Tuning a minibinder against an FHA domain-containing protein

The target is an FHA domain-containing protein from Thermoproteaceae.

Target sequence, possibly one domain of the protein: MKNSGKGDTTVSVKDLGSETTRHVEQKPANKIRITFIESTVDSLKNTSIDVDMVYFNSVTIGRAPENIIVIPDITVSRRHAVISRDVNGSLVLTDLNSKNGTYVYNNGMFERVNKVELKDGLVVRLGMYTIIRVNLLQD

Starting binder sequence: QSDRYTIILSIKYNPETKTYTLTFKLRNNETGKEEILEQIVVTYEEMLYYVVKFPDIAEEYKKKL

Every structure here is predicted, and each binding outcome is inferred from those models rather than measured.

Trial 1: What does I7L do in the binder's first strand?

Result: It is expected to reduce affinity, so the starting design remains the current lead. Both residues form a backbone hydrogen bond with target Ser48. The contacts do not explain the loss, though isoleucine's branching near the backbone generally suits strands better.

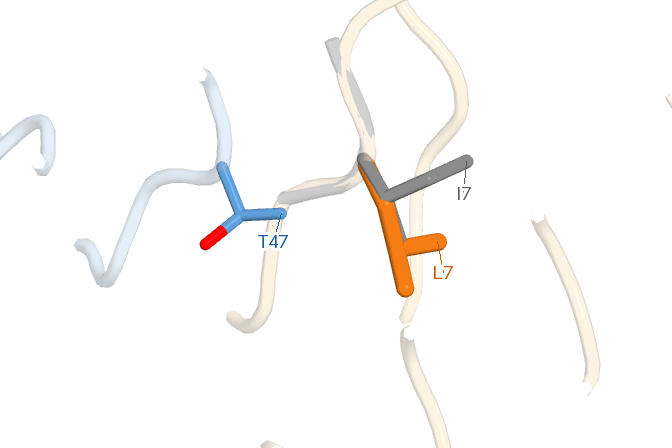
I7L beside target Thr47, with the old side chain gray, the new one orange and the target blue. These views use one predicted model apiece and draw its polar contacts as dashes; the text counts only contacts that most of the models share.

Trial 2: What about Y44F, in the binder's helix?

Result: Predicted affinity is about the same, and Tyr44 stays. Neither ring makes lasting contact with the target, which may be why the hydroxyl is dispensable.

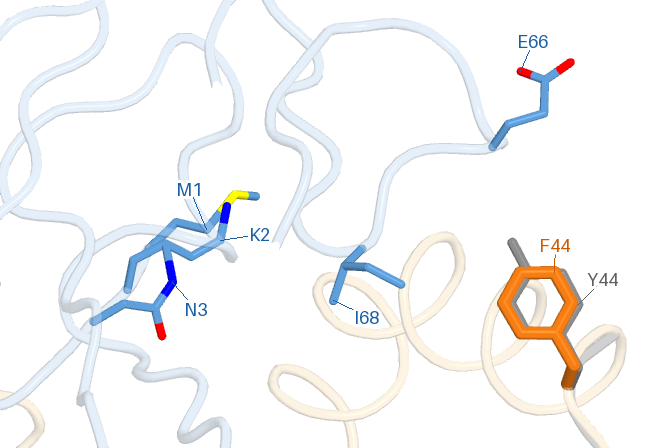
Y44F with target Met1, Lys2, Asn3, Glu66 and Ile68.

Trial 3: How does A58S fare, further along the helix?

Result: It is predicted to destabilize the complex greatly. Both residues only graze target Ser43 and Thr47. Contacts offer no clear cause, but the site may tolerate little added bulk or polarity.

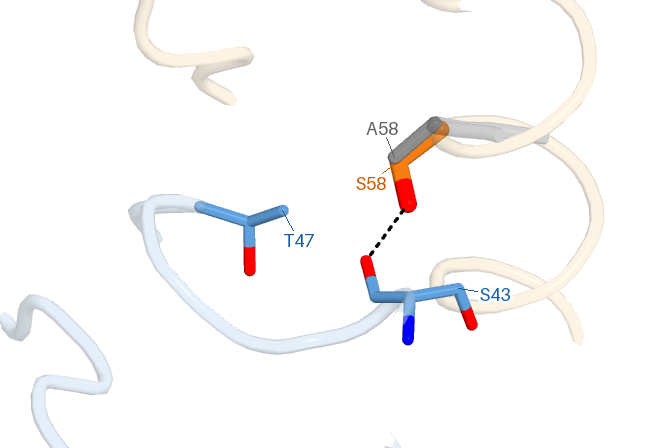
A58S with target Ser43 and Thr47.

Trial 4: What happens when F54W enlarges a ring on the helix?

Result: The substitution is expected to enhance affinity and joins the current lead. Binder Phe54 rests against target Thr47, Ser48 and Ile49. Tryptophan drops the Ser48 contact, keeps the others and hydrogen bonds to Thr47, while binder Lys62 gains a hydrogen bond to the target's Ser43 backbone. A ring bearing a donor plausibly suits this partly polar patch.

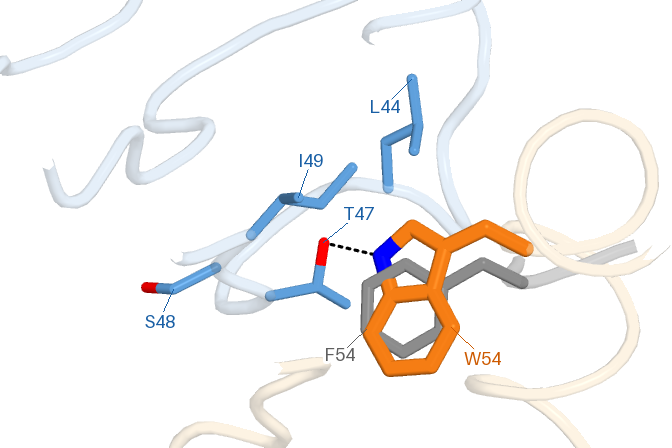
F54W with target Leu44, Thr47, Ser48 and Ile49.

Trial 5: How does P15Y affect the loop after the binder's first strand?

Result: Affinity is expected to fall. Both residues lie against target Tyr55, so the aromatic ring finds no new partner, and proline's rigidity may be missed.

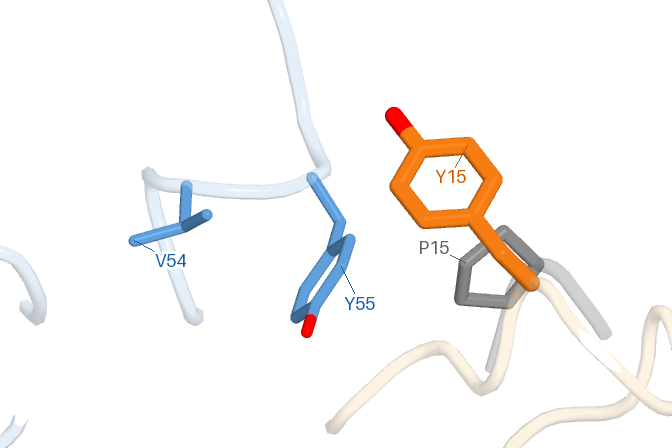
P15Y with target Val54 and Tyr55.

Trial 6: What comes of pairing N28D, in the second strand, with Y44K in the helix?

Result: Together they are predicted to stabilize the complex, and both are carried forward. Neither position steadily touches the target, before or after. Elsewhere, binder Tyr5 and Thr6 gain hydrogen bonds to target Asn46, and binder Tyr13 reaches target Phe56. The effect seems indirect and cannot be credited to either substitution alone.

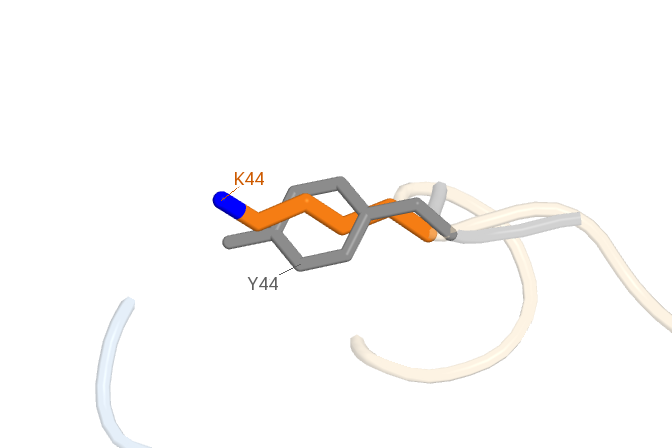
Y44K, with no target residue near enough to draw.

Trial 7: What does K12L do in the first strand?

Result: It is expected to reduce affinity. Leucine sits against target Asp52 as lysine does, but binder Tyr13 loses touch with target Phe56. A positive side chain is probably a better neighbour for the aspartate.

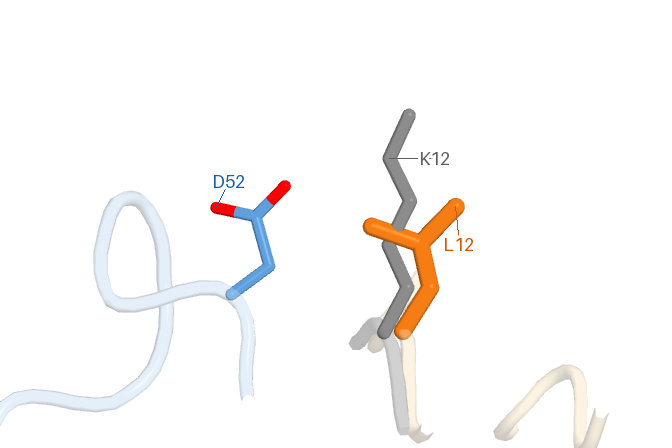
K12L with target Asp52.

Trial 8: How about Y13Q in the first strand, plus N29L in a loop?

Result: The pair is predicted to destabilize the complex. Gln13 keeps tyrosine's contacts with target Tyr55 and Phe56, while Leu29 gives up a faint touch on target Asn46. Binder Thr6 shifts its hydrogen bond to that asparagine's backbone and leaves target Thr47, and binder Ile8 meets target Asp50. Either substitution could be responsible.

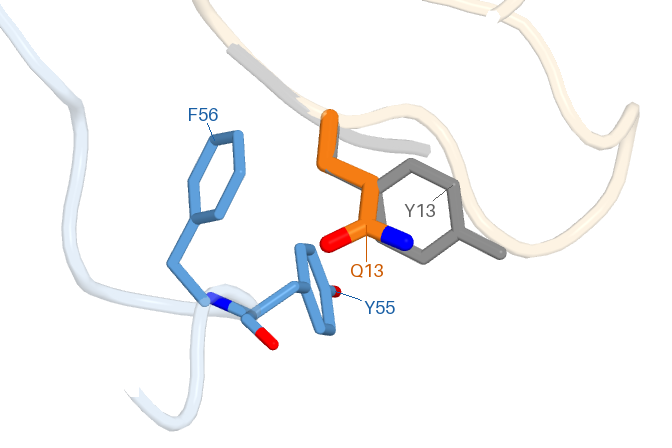
Y13Q with target Tyr55 and Phe56.

Trial 9: What if the helix takes both M47F and W54G?

Result: A large drop in affinity is expected. In the current lead, Met47 touches target Ile68, and Trp54 engages target Thr47 and Ile49. The variant cannot be placed reliably on the target. Glycine removes the ring and tends to loosen helices, a likely cause, although Phe47 may contribute.

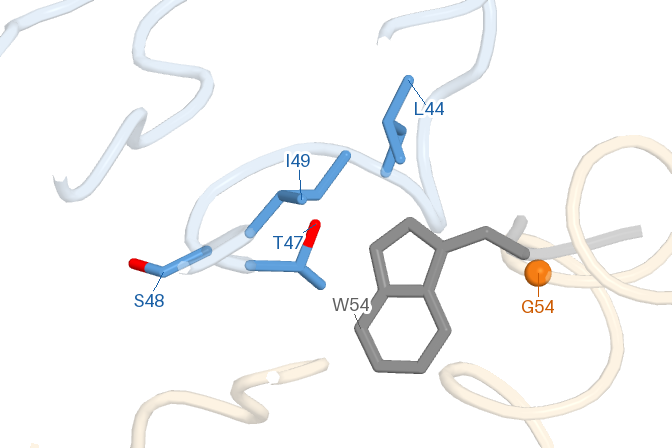
W54G with target Leu44, Thr47, Ser48 and Ile49.

Trial 10: What does D3H do near the binder's amino terminus?

Result: Expected affinity hardly moves, and Asp3 stays. Either residue merely brushes target Asn46, suggesting a peripheral position.

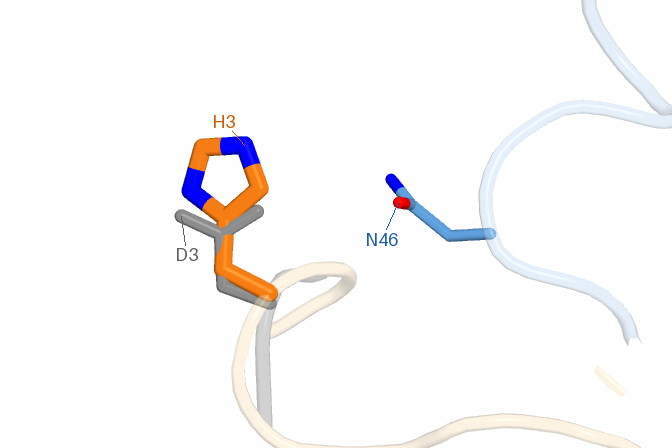
D3H with target Asn46.

Trial 11: How does P15L fare, back in the loop after the first strand?

Result: It is predicted to destabilize the complex. Leucine only skims target Tyr55, where proline sits snugly, and binder Tyr13 and Met47 lose target Phe56 and Ile68, respectively. As with P15Y, the loop may need proline to hold its shape.

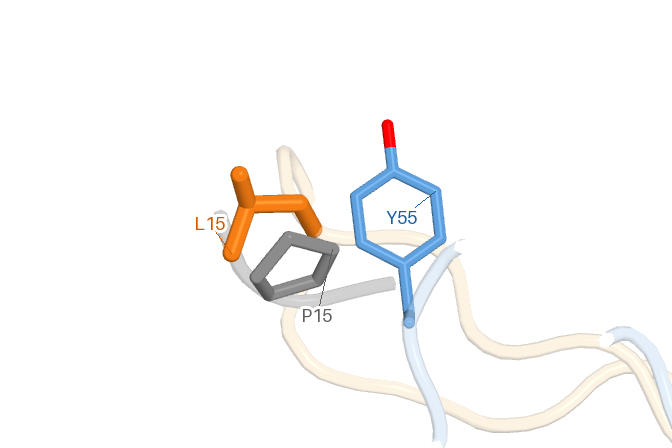
P15L with target Tyr55.

Trial 12: What follows from A58Q in the helix?

Result: It is expected to reduce affinity sharply. In the current lead, Ala58 nestles against target Thr47, whereas glutamine leaves no dependable binding arrangement. Together with A58S, this suggests a need for a small, nonpolar side chain.

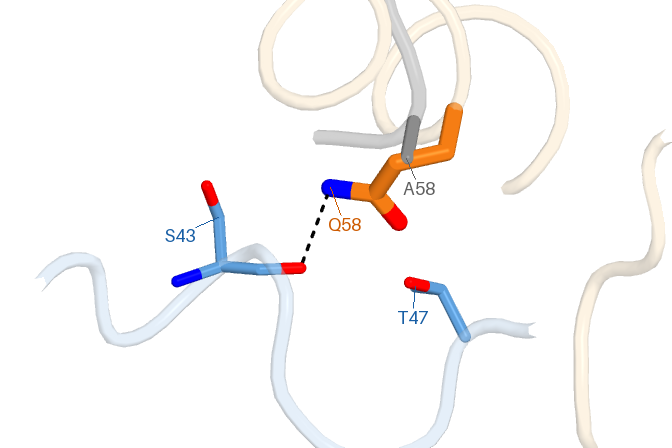
A58Q with target Ser43 and Thr47.

Trial 13: What happens when L48I moves a side chain's branch point in the helix?

Result: The complex is predicted to be much less stable. Leu48 lightly touches the target loop from Pro65 to Ile68. Isoleucine grazes only Pro65, and binder Met47 loses target Ile68. Branching near the backbone may disturb how the helix meets this loop.

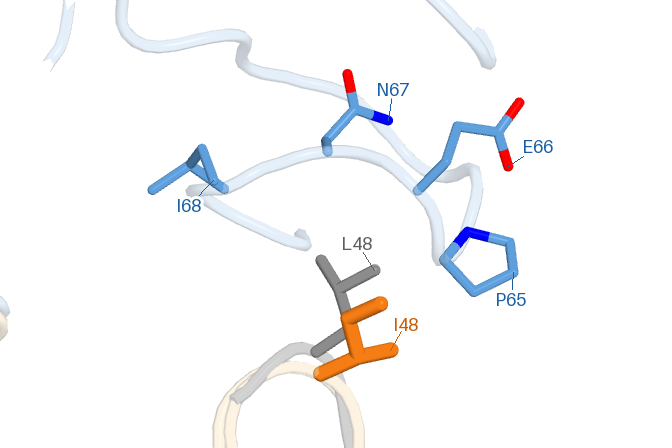
L48I with target Pro65, Glu66, Asn67 and Ile68.

Trial 14: What about E34Y, in the binder's third strand?

Result: This is expected to reduce affinity. A salt bridge with target Arg33 becomes a hydrogen bond. The negative charge may matter because binder Lys25 and Arg27 put positive charges near that same arginine.

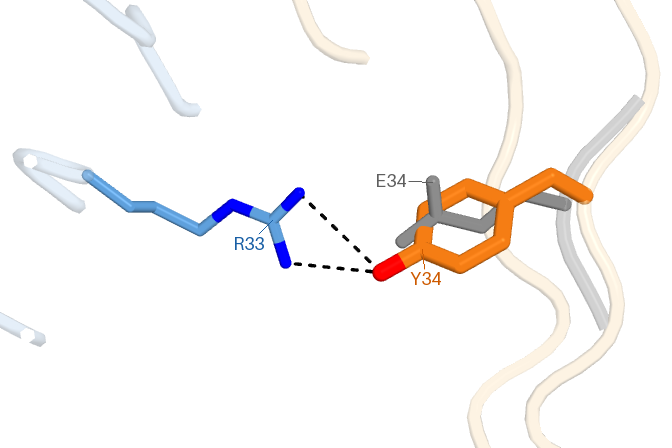
E34Y with target Arg33, the old binder laid onto the new pose.

Trial 15: How does the helix respond to V51N?

Result: The substitution is predicted to stabilize the complex and enters the current lead. Valine's nonpolar contact with target Val70 gives way to a hydrogen bond with the target's Ile68 backbone, and binder Leu48 settles against target Glu66. The amide appears to supply a partner for an accessible backbone group.

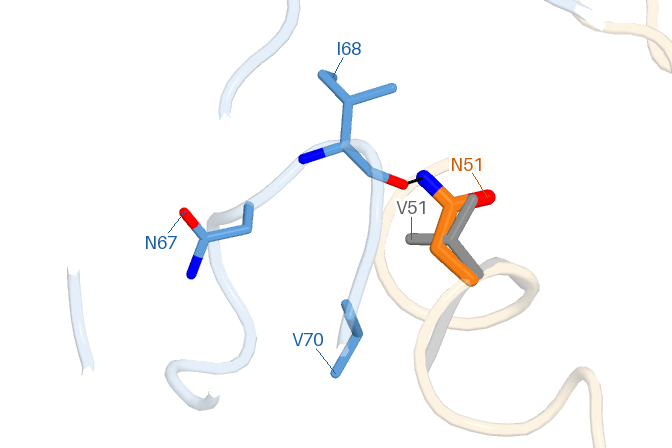
V51N with target Asn67, Ile68 and Val70.

Trial 16: What do I8F in the first strand and N51V in the helix do together?

Result: They are expected to reduce affinity greatly. Phe8 keeps isoleucine's contact with target Ser48 and adds Arg33, while Val51 trades the hydrogen bond to target Ile68 for contact with Val70. Binder Lys25 also loses its salt bridge to target Asp50. Undoing V51N probably explains part of the loss, and the bulky ring may add to it by disturbing nearby charges.

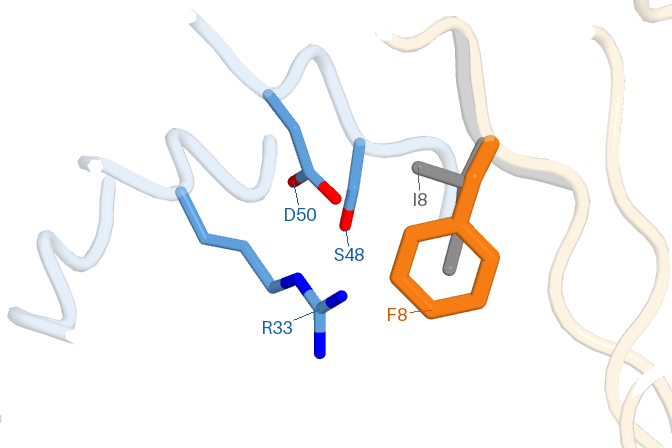
I8F with target Arg33, Ser48 and Asp50.

Trial 17: What does S10M bring to the first strand?

Result: Predicted stability is essentially unchanged, and Ser10 stays. Both residues touch target Asp50, and binder Ile8 now does too, without evident benefit.

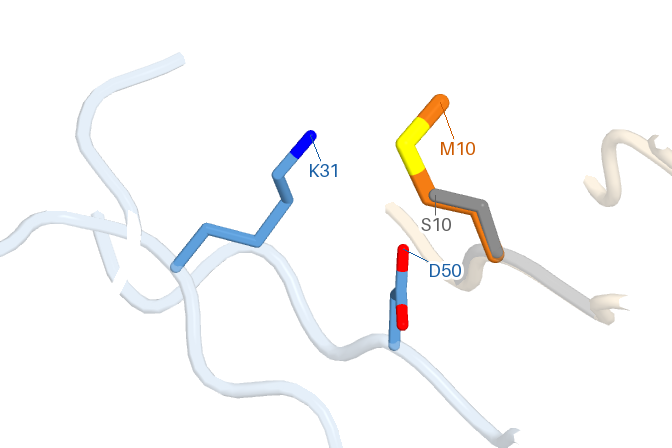
S10M with target Lys31 and Asp50.

Trial 18: How does Y13K fare in the same strand?

Result: Affinity is expected to hold steady, and Tyr13 stays. Lysine keeps the contacts with target Tyr55 and Phe56, perhaps because its long carbon chain can stand in for the ring.

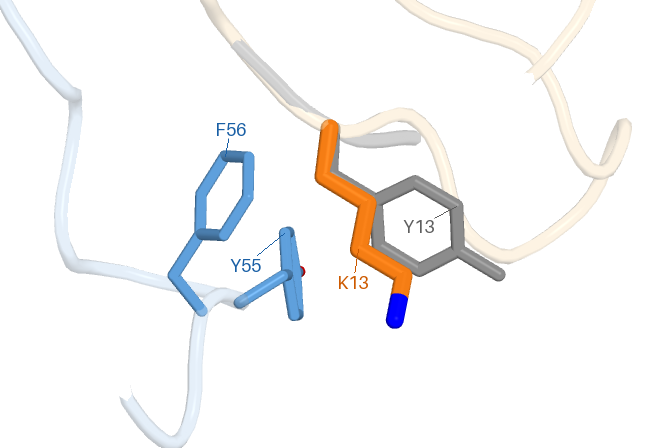
Y13K with target Tyr55 and Phe56.

The best design carries N28D, Y44K, V51N and F54W. Its interface is modelled with confidence, and it is predicted to form a far more stable complex than the starting binder.

Final sequence: QSDRYTIILSIKYNPETKTYTLTFKLRDNETGKEEILEQIVVTKEEMLYYNVKWPDIAEEYKKKL

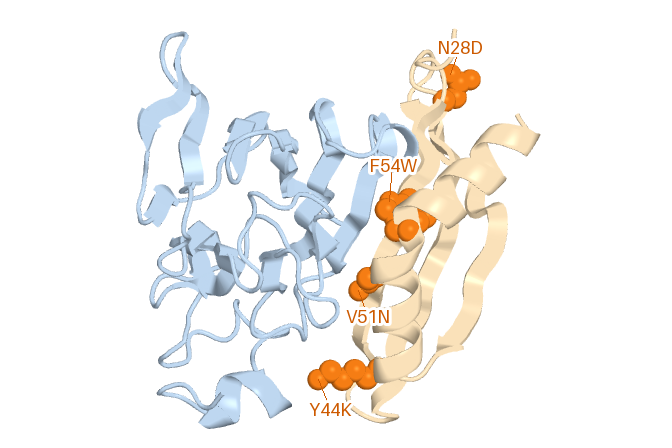
The final complex, with the target pale blue, the binder pale orange and side chains that differ from the start as orange spheres.

For this target, the predictions favor a binder strand whose residues 7, 9 and 11 pair with the backbone of target Ser48, Asp50 and Asp52. Around it, they prefer isoleucine at binder position 7, lysine at 12 beside target Asp52, proline at 15 against target Tyr55, and glutamate at 34 opposite target Arg33. Binder positions 3, 10 and 13 allow some variation, while Asp28 and Lys44 are supported only as a pair.

On the binder's helix, they favor tryptophan at 54 against target Thr47 and Ile49, asparagine at 51 to bond with the target's Ile68 backbone, leucine at 48 and a small alanine at 58. The changes most worth avoiding are larger polar residues at 58, isoleucine at 48, and the combinations M47F with W54G and I8F with N51V.